The target is a RelE/ParE family toxin from a type II toxin-antitoxin system of Bacteroidota, or possibly one domain of it. The site spans strands, helices and neighbouring loops, mixing hydrophobic side chains with charged ones.

Target sequence: MKRYTVVVSQTAERELSKLPARTVERIINVLKSLEQNPRPVSCRKLKGYKNLWRFRIGDYRVIYSIDDIILLVDVREAGHRKDIYNKL

The binder is an antibody Fv, starting from: VH: QVQLEQSGAEVKKPGSSVKVSCKASGPIFSIYAISWVRQAPGQGLEWMGRINFEDGKTNYAQKFQGRVTFTADKSTATSYMELRSLKSEDTAVYYCARIYGIISNDSMDVWGLGTTVTVSS VL: DIVMTQSPLSLPVIPGEPASISCRSSQSLLNSNGQNLLDWYLQKPGQSPQLLIYLASVRESGVPDRFSGSGSGTDFTLTISRVEAEDVGVYYCLQTFQTPQNTFGGGTKLEIK

Modelled complex:
Amino acid sequence: MKRYTVVVSQTAERELSKLPARTVERIINVLKSLEQNPRPVSCRKLKGYKNLWRFRIGDYRVIYSIDDIILLVDVREAGHRKDIYNKL
Amino acid sequence: QVQLEQSGAEVKKPGSSVKVSCKASGPIFSIYAISWVRQAPGQGLEWMGRINFEDGKTNYAQKFQGRVTFTADKSTATSYMELRSLKSEDTAVYYCARIYGIISNDSMDVWGLGTTVTVSS
Amino acid sequence: DIVMTQSPLSLPVIPGEPASISCRSSQSLLNSNGQNLLDWYLQKPGQSPQLLIYLASVRESGVPDRFSGSGSGTDFTLTISRVEAEDVGVYYCLQTFQTPQNTFGGGTKLEIK
Repeated sequence: MKRYTVVVSQTAERELSKLPARTVERIINVLKSLEQNPRPVSCRKLKGYKNLWRFRIGDYRVIYSIDDIILLVDVREAGHRKDIYNKL
Repeated sequence: QVQLEQSGAEVKKPGSSVKVSCKASGPIFSIYAISWVRQAPGQGLEWMGRINFEDGKTNYAQKFQGRVTFTADKSTATSYMELRSLKSEDTAVYYCARIYGIISNDSMDVWGLGTTVTVSS
Repeated sequence: DIVMTQSPLSLPVIPGEPASISCRSSQSLLNSNGQNLLDWYLQKPGQSPQLLIYLASVRESGVPDRFSGSGSGTDFTLTISRVEAEDVGVYYCLQTFQTPQNTFGGGTKLEIK
């Protein structure tokens, strides 16, 4: 079974610091699970972007990239649904 | 930005102990681990071990097993490295470094400035 | 422990020219997932080390694209396509395949001719 490296970009790290603590805890638990499965049933691929995916926790969204060759998940952005789509 | 702030320089006698602190600042410090690395004067880098903030689990390099203890205090975002039974060859700069990512392989992306420990009689 | 051997020990370069630094491990660093667990670090004079490359070839954020890592198994190379004055310092490779027995190479000092 393949195991992915999961890293958090500087941008996503700053955005996570602004979210409610309980939401961050839930997001982190999902991020840990991406090690075993980077494409859980609850995620969706973002149209118009190469290898960008997202999952959601309540009104919050997390965008990440997957590289299946080097087994790397890079968390790109995290924020409220209204804010995060405007940044893309 | 995550930053690692280390305690100040120490001068110690042989046979004593030293305890160096490493305070993490940044938004989600508790999900990361801290490594400790030392560098003797004019020498290369030597990996000592790591500690997870989340559960306090430690892994020590065999060379230091039994002589070093890492601790972590989540309430203060601070990790400590205690090295016991000091000898002159323990004179070095001691760095703390953050292990990169949530799920990663001990790569160290953020480093403290180092703490100089001098062991002399 | 896995022994990491770097060459050369000292590398004088002319600014604008390429440079290559070799790192060889006593055992393969390729894990069962096909990842090479090899990092490259630069320690500039008077500074803490900084991560350049992880997973043998992935450039850390903020590292200029003139730095690249390559190799697999036991033989790894850090390449600087055009050396700049700010690149001076000591380069270290690190294996994390045998944690908690992670080991650094002995270092390669890059200096301007």

Numbering runs sequentially along each chain. Antibody residues are marked heavy or light, and unmarked residues belong to the target. All structures and binding changes here come from computer prediction, not laboratory measurement. Each variant is built on the running best and compared with it.

## Heavy 101 and 103

What happens with alanine in place of heavy Gly101 and serine in place of heavy Ile103?

Predicted binding is improved, and this variant becomes the running best. Both positions lie in CDR-H3. The glycine only grazes Val6 and Val7, and the alanine has no lasting contact. The isoleucine shares a backbone hydrogen bond with Val6 and rests against Val6 and Glu35, whereas the serine merely brushes the target. These contacts do not explain the gain.

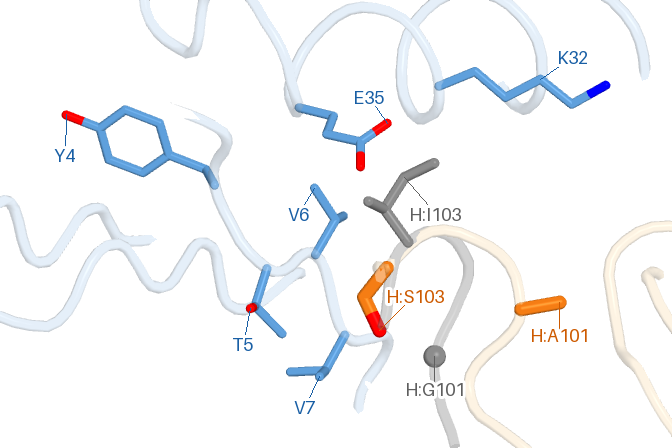
Heavy Gly101 to alanine and Ile103 to serine near target Val6, Val7 and Glu35, with old side chains gray, new ones orange and target residues blue. The close-ups each come from a single predicted structure, whose polar contacts are dashed; a bond that most other predictions lack is treated as absent in the text.

## Heavy 32 and 98

How does the antibody fare with phenylalanine in place of heavy Tyr32 and tyrosine in place of heavy Arg98?

It is predicted to bind more weakly, so neither replacement stays. Both original residues engage Glu13, the tyrosine by a hydrogen bond and the arginine by a salt bridge. Phenylalanine lacks the hydroxyl, and the new tyrosine hardly reaches Glu13. Stripping this carboxylate of both polar partners is a plausible cause.

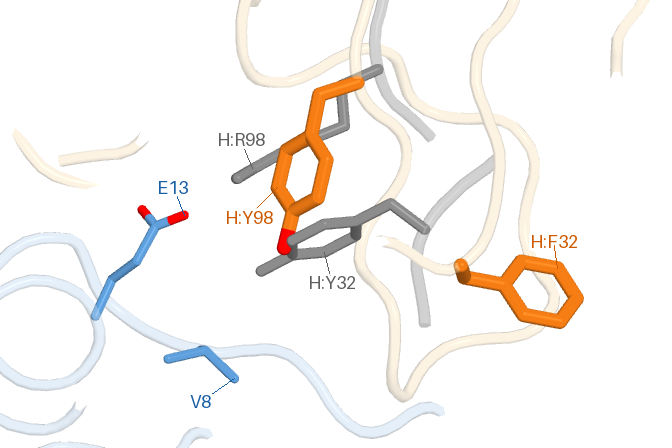
Heavy Tyr32 to phenylalanine and Arg98 to tyrosine, with target Val8 and Glu13.

## Heavy 28 and 99

What about leucine in place of heavy Ile28 and serine in place of heavy Ile99?

Predicted binding is improved, and both are carried forward. In CDR-H1, leucine covers the same largely hydrophobic patch as isoleucine: Val8, Glu13, Leu16 and Ile28. Heavy position 99 makes no stable contact either way. Elsewhere, heavy Ser103 gains a hydrogen bond to Glu35, heavy Ile31 meets Lys32, and light Tyr54 meets Leu72. The interface may settle better, though neither replacement can be credited alone.

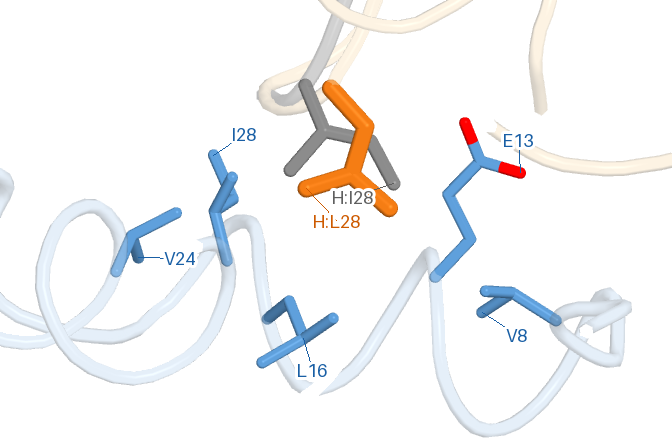
Heavy Ile28 to leucine among target Val8, Glu13, Leu16, Val24 and Ile28.

## Heavy 28 and 101

What follows from valine in place of heavy Leu28 and lysine in place of heavy Ala101?

Predicted binding is reduced, and the running best stands. Valine loses the patch that leucine covers, probably because it is too short. The alanine sits lightly against the target strand, while the lysine finds no partner. Heavy Ile102 also loses its backbone hydrogen bond to Val6, so the damage may involve both loops.

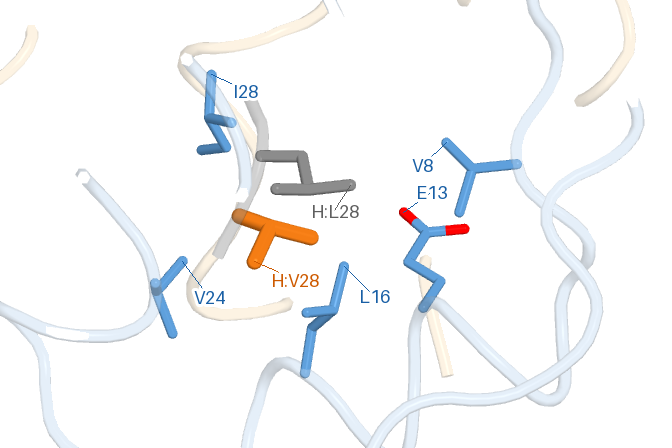
Heavy Leu28 to valine, with target Val8, Glu13, Leu16 and Ile28.

## Heavy 100 and light 33

What is the effect of valine in place of heavy Tyr100 and aspartate in place of light Asn33?

The variant is predicted to bind more tightly and becomes the running best. Valine gives up most of the tyrosine's contact with Val7. In CDR-L1, aspartate keeps the asparagine's contact with Leu71 and adds one with Lys2. A negative charge may suit this neighbourhood of Lys2 and Arg3, although no salt bridge appears and the heavy replacement could contribute.

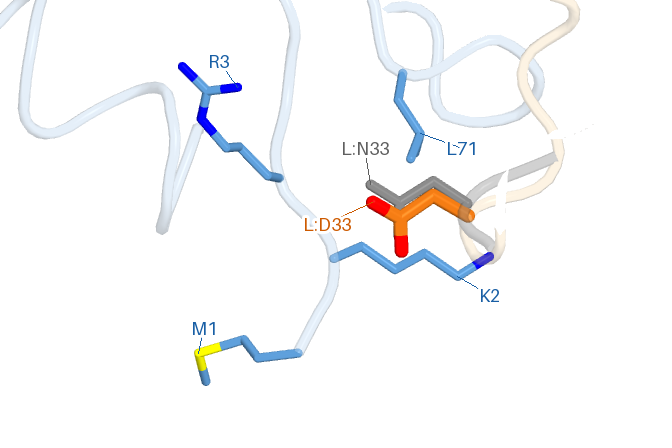
Light Asn33 to aspartate beside target Lys2, Arg3 and Leu71.

## Heavy 102 and light 55

What do glutamine in place of heavy Ile102 and isoleucine in place of light Leu55 do?

They reduce predicted binding and are dropped. Heavy Ile102 pairs its backbone with Val6 and nestles against Val6, Leu31, Lys32 and Glu35. Glutamine touches Lys32 and hydrogen-bonds to Glu35, but loses the backbone pairing and the hydrophobic contacts, probably a poor trade. Light position 55 stays at the fringe with either residue.

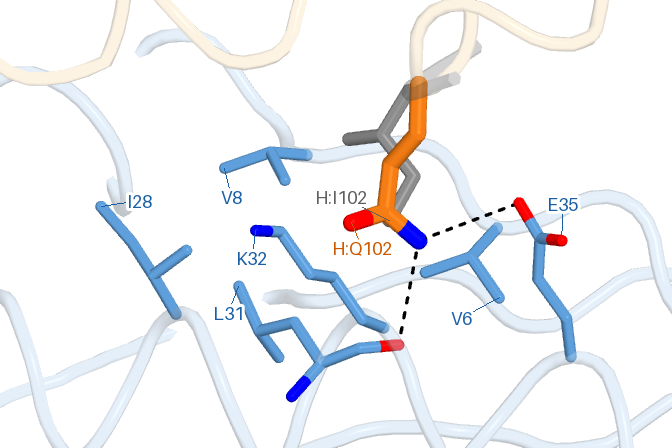
Heavy Ile102 to glutamine, with target Val6, Leu31, Lys32 and Glu35.

## Heavy 31 and light 54

How about valine in place of heavy Ile31 and asparagine in place of light Tyr54?

Weaker binding is predicted, leaving the running best as it is. Valine still reaches the target's Ile28, as isoleucine does. The framework tyrosine lies against Val7, and the smaller, polar asparagine loses that contact, which makes it the likelier cause.

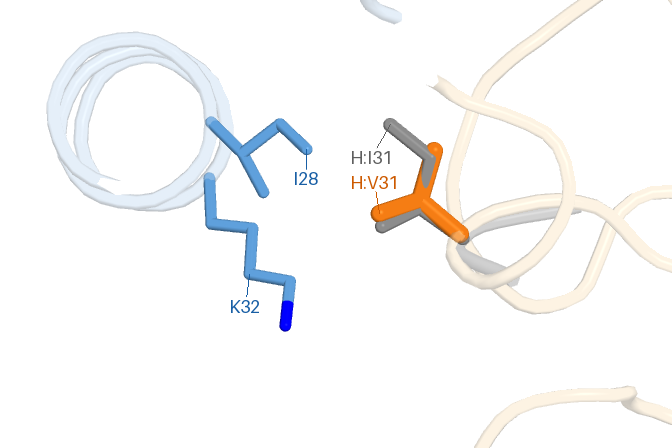
Heavy Ile31 to valine near target Ile28 and Lys32.

## Heavy 28 and light 35

What comes of histidine in place of heavy Leu28 and tryptophan in place of light Gln35?

Predicted binding is greatly reduced, and both are discarded. The model cannot place this antibody reliably, so its new contacts are unknown. Histidine puts a polar ring where leucine meets hydrophobic residues. Bulky tryptophan is unlikely to reproduce the glutamine's hydrogen bonds to Thr5 and the backbone of Ile70 and Leu71. Either could be responsible.

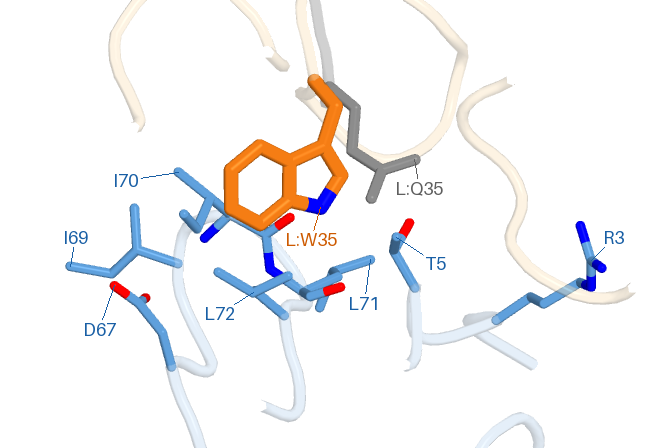
Light Gln35 to tryptophan near target Thr5, Ile70 and Leu71, with the variant laid onto the earlier design's pose.

## Heavy 102 and light 54

What happens with arginine in place of heavy Ile102 and valine in place of light Tyr54?

The variant is predicted to bind much more weakly and is set aside. Arginine forms a salt bridge with Glu35 and a backbone hydrogen bond to Arg3, but loses Val6 and Leu31. Valine loses the tyrosine's contact with Val7, and light Gln35 lets go of Thr5. The new charge pair apparently cannot offset these losses.

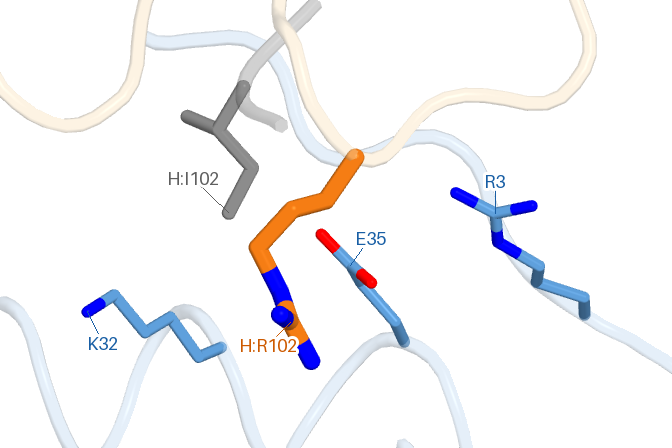
Heavy Ile102 to arginine near target Arg3, Lys32 and Glu35, with the old binder laid onto the new pose.

## Heavy 98 and 104

What results from lysine in place of heavy Arg98 and aspartate in place of heavy Ser104?

Predicted binding is essentially unchanged, and the running best is kept. Lysine loses the arginine's salt bridge to Glu13, though heavy Tyr32 now hydrogen-bonds to that glutamate. Aspartate turns the serine's faint contact with Arg3 into a salt bridge. The gains and losses may cancel.

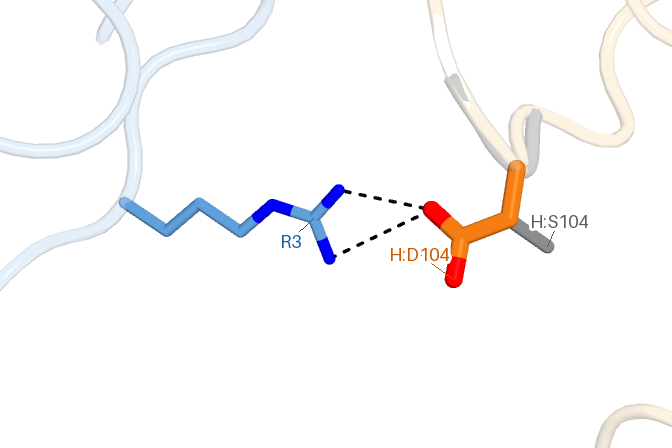
Heavy Ser104 to aspartate beside target Arg3.

## Heavy 100 and 102

What do alanine in place of heavy Val100 and valine in place of heavy Ile102 bring?

Predicted binding is reduced, so neither is retained. Alanine skims Val7 just as its predecessor does. The new valine preserves the backbone bond to Val6 but no longer reaches Leu31 or Lys32, suggesting that isoleucine's extra carbon helps fill the space between strand and helix.

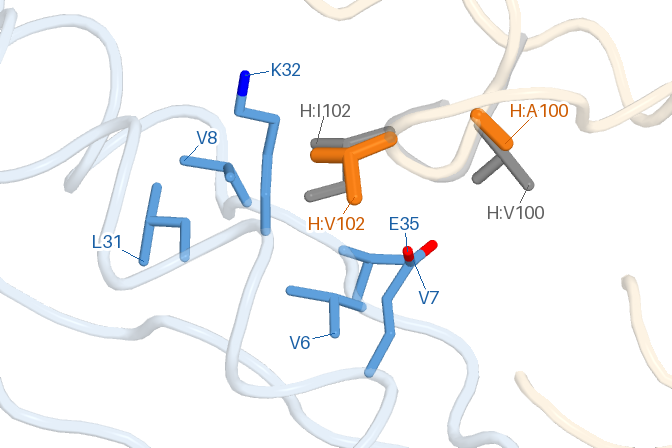
Heavy Val100 to alanine and Ile102 to valine, with target Val6, Val7, Leu31 and Lys32.

## Heavy 27 and light 33

How do threonine in place of heavy Pro27 and glutamate in place of light Asp33 compare?

They leave predicted binding about the same and are not adopted. Proline rests on Leu16 and Ser17, while threonine only brushes Ser17. Glutamate keeps the negative charge and the Leu71 contact, exchanging the Lys2 contact for a hydrogen bond to the Arg3 backbone. Either acid seems acceptable here.

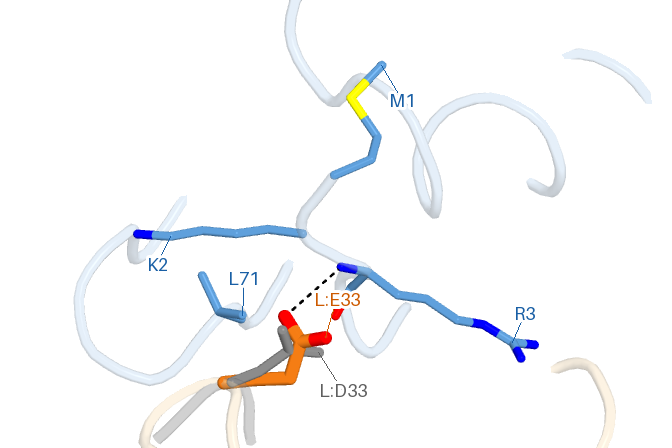
Light Asp33 to glutamate beside target Lys2, Arg3 and Leu71.

## Heavy 102 and light 54 again

What about tyrosine in place of heavy Ile102 and arginine in place of light Tyr54?

Predicted binding is sharply reduced, and the running best holds. Arginine maintains contact with Val7, but the new tyrosine keeps only Lys32 of isoleucine's partners and loses the backbone bond to Val6. Heavy Ser103 trades Glu35 for Arg3, suggesting that the large ring displaces CDR-H3.

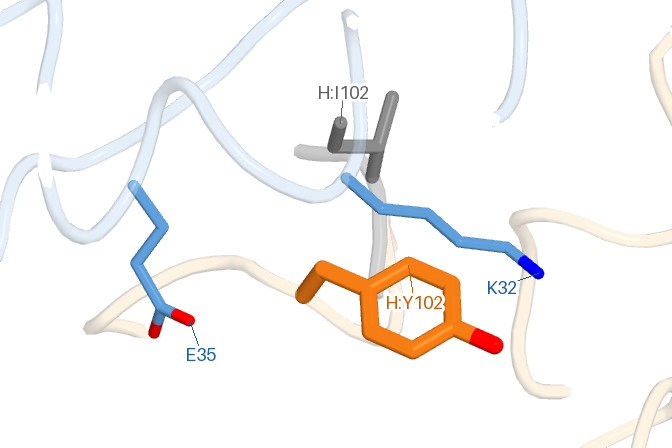
Heavy Ile102 to tyrosine near target Lys32 and Glu35, with the old binder laid onto the new pose.

## Heavy 102 and light 55 again

What is the effect of threonine in place of heavy Ile102 and tryptophan in place of light Leu55?

This variant is predicted to bind more weakly and is not kept. Threonine retains the backbone pairing and adds hydrogen bonds to the Val6 backbone and Glu35, but loses isoleucine's packing. Tryptophan presses on Thr5 and Leu72, which leucine hardly touches, while light Gln35 loses Thr5 and light Tyr54 loses Val7. Poorer hydrophobic filling and crowding in the light chain are both possible causes.

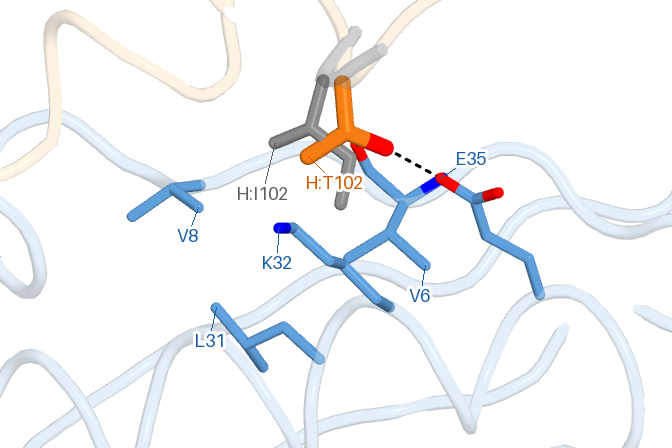
Heavy Ile102 to threonine, with target Val6, Leu31, Lys32 and Glu35.

## Heavy 27 and light 33 again

What follows from phenylalanine in place of heavy Pro27 and leucine in place of light Asp33?

Much weaker binding is predicted, and both are dropped. Phenylalanine loses proline's contacts with Leu16 and Ser17, and heavy Val2 and heavy Leu28 slip off Glu13. Leucine touches Lys2, Arg3 and Leu71, but offers the basic residues no opposite charge. A shifted CDR-H1, the missing acid or both may be to blame.

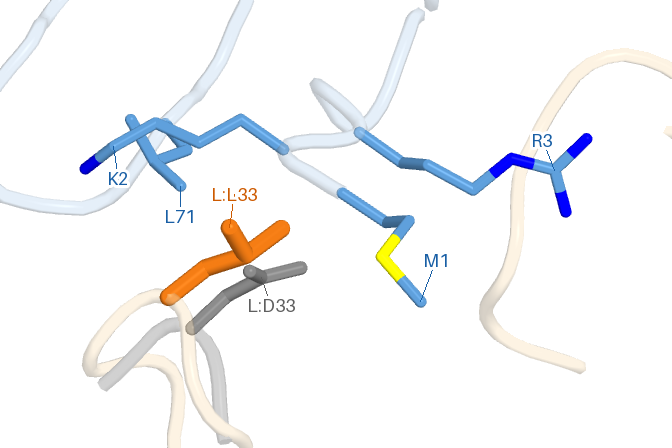
Light Asp33 to leucine beside target Lys2, Arg3 and Leu71.

## What the target wants

The overall best design carries heavy Leu28, Ser99, Val100, Ala101 and Ser103, together with light Asp33. It is predicted to bind far more tightly than the start, with a confidently modelled interface.

Its sequence: VH: QVQLEQSGAEVKKPGSSVKVSCKASGPLFSIYAISWVRQAPGQGLEWMGRINFEDGKTNYAQKFQGRVTFTADKSTATSYMELRSLKSEDTAVYYCARSVAISSNDSMDVWGLGTTVTVSS VL: DIVMTQSPLSLPVIPGEPASISCRSSQSLLNSDGQNLLDWYLQKPGQSPQLLIYLASVRESGVPDRFSGSGSGTDFTLTISRVEAEDVGVYYCLQTFQTPQNTFGGGTKLEIK

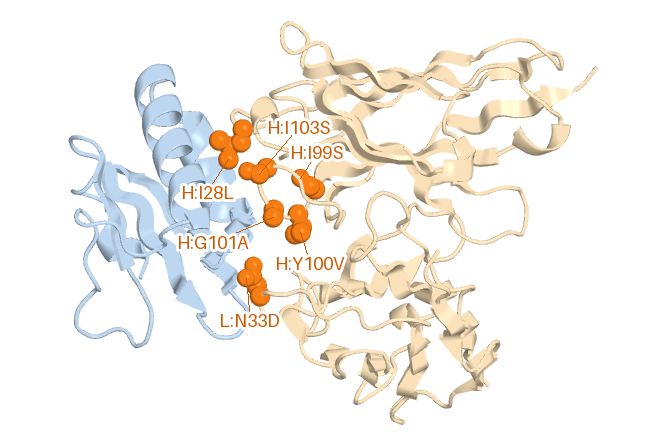
The final complex, with the target pale blue, the binder pale orange and side chains that differ from the start as orange spheres.

Since replacements come in pairs, preferences at single positions are inferences. The predictions favor two medium-sized aliphatic anchors: heavy Leu28 on the patch around Val8, Leu16 and Ile28, and heavy Ile102 between Val6 and Leu31, its backbone paired with the target strand. Heavy Pro27 and heavy Ile31 extend the first patch, while light Tyr54 covers Val7.

Around these, the predictions favor complementary polar groups: heavy Arg98 or another hydrogen-bond donor for Glu13, heavy Glu54 for Lys32, heavy Ser103 for Glu35, an acid at light 33 near Lys2 and Arg3, and light Gln35 for Thr5 and the nearby backbone. They argue against shortening either anchor, making it polar or charged, or putting large rings at heavy 27, heavy 102 or light 35. New polar contacts do not appear to repay lost hydrophobic fit.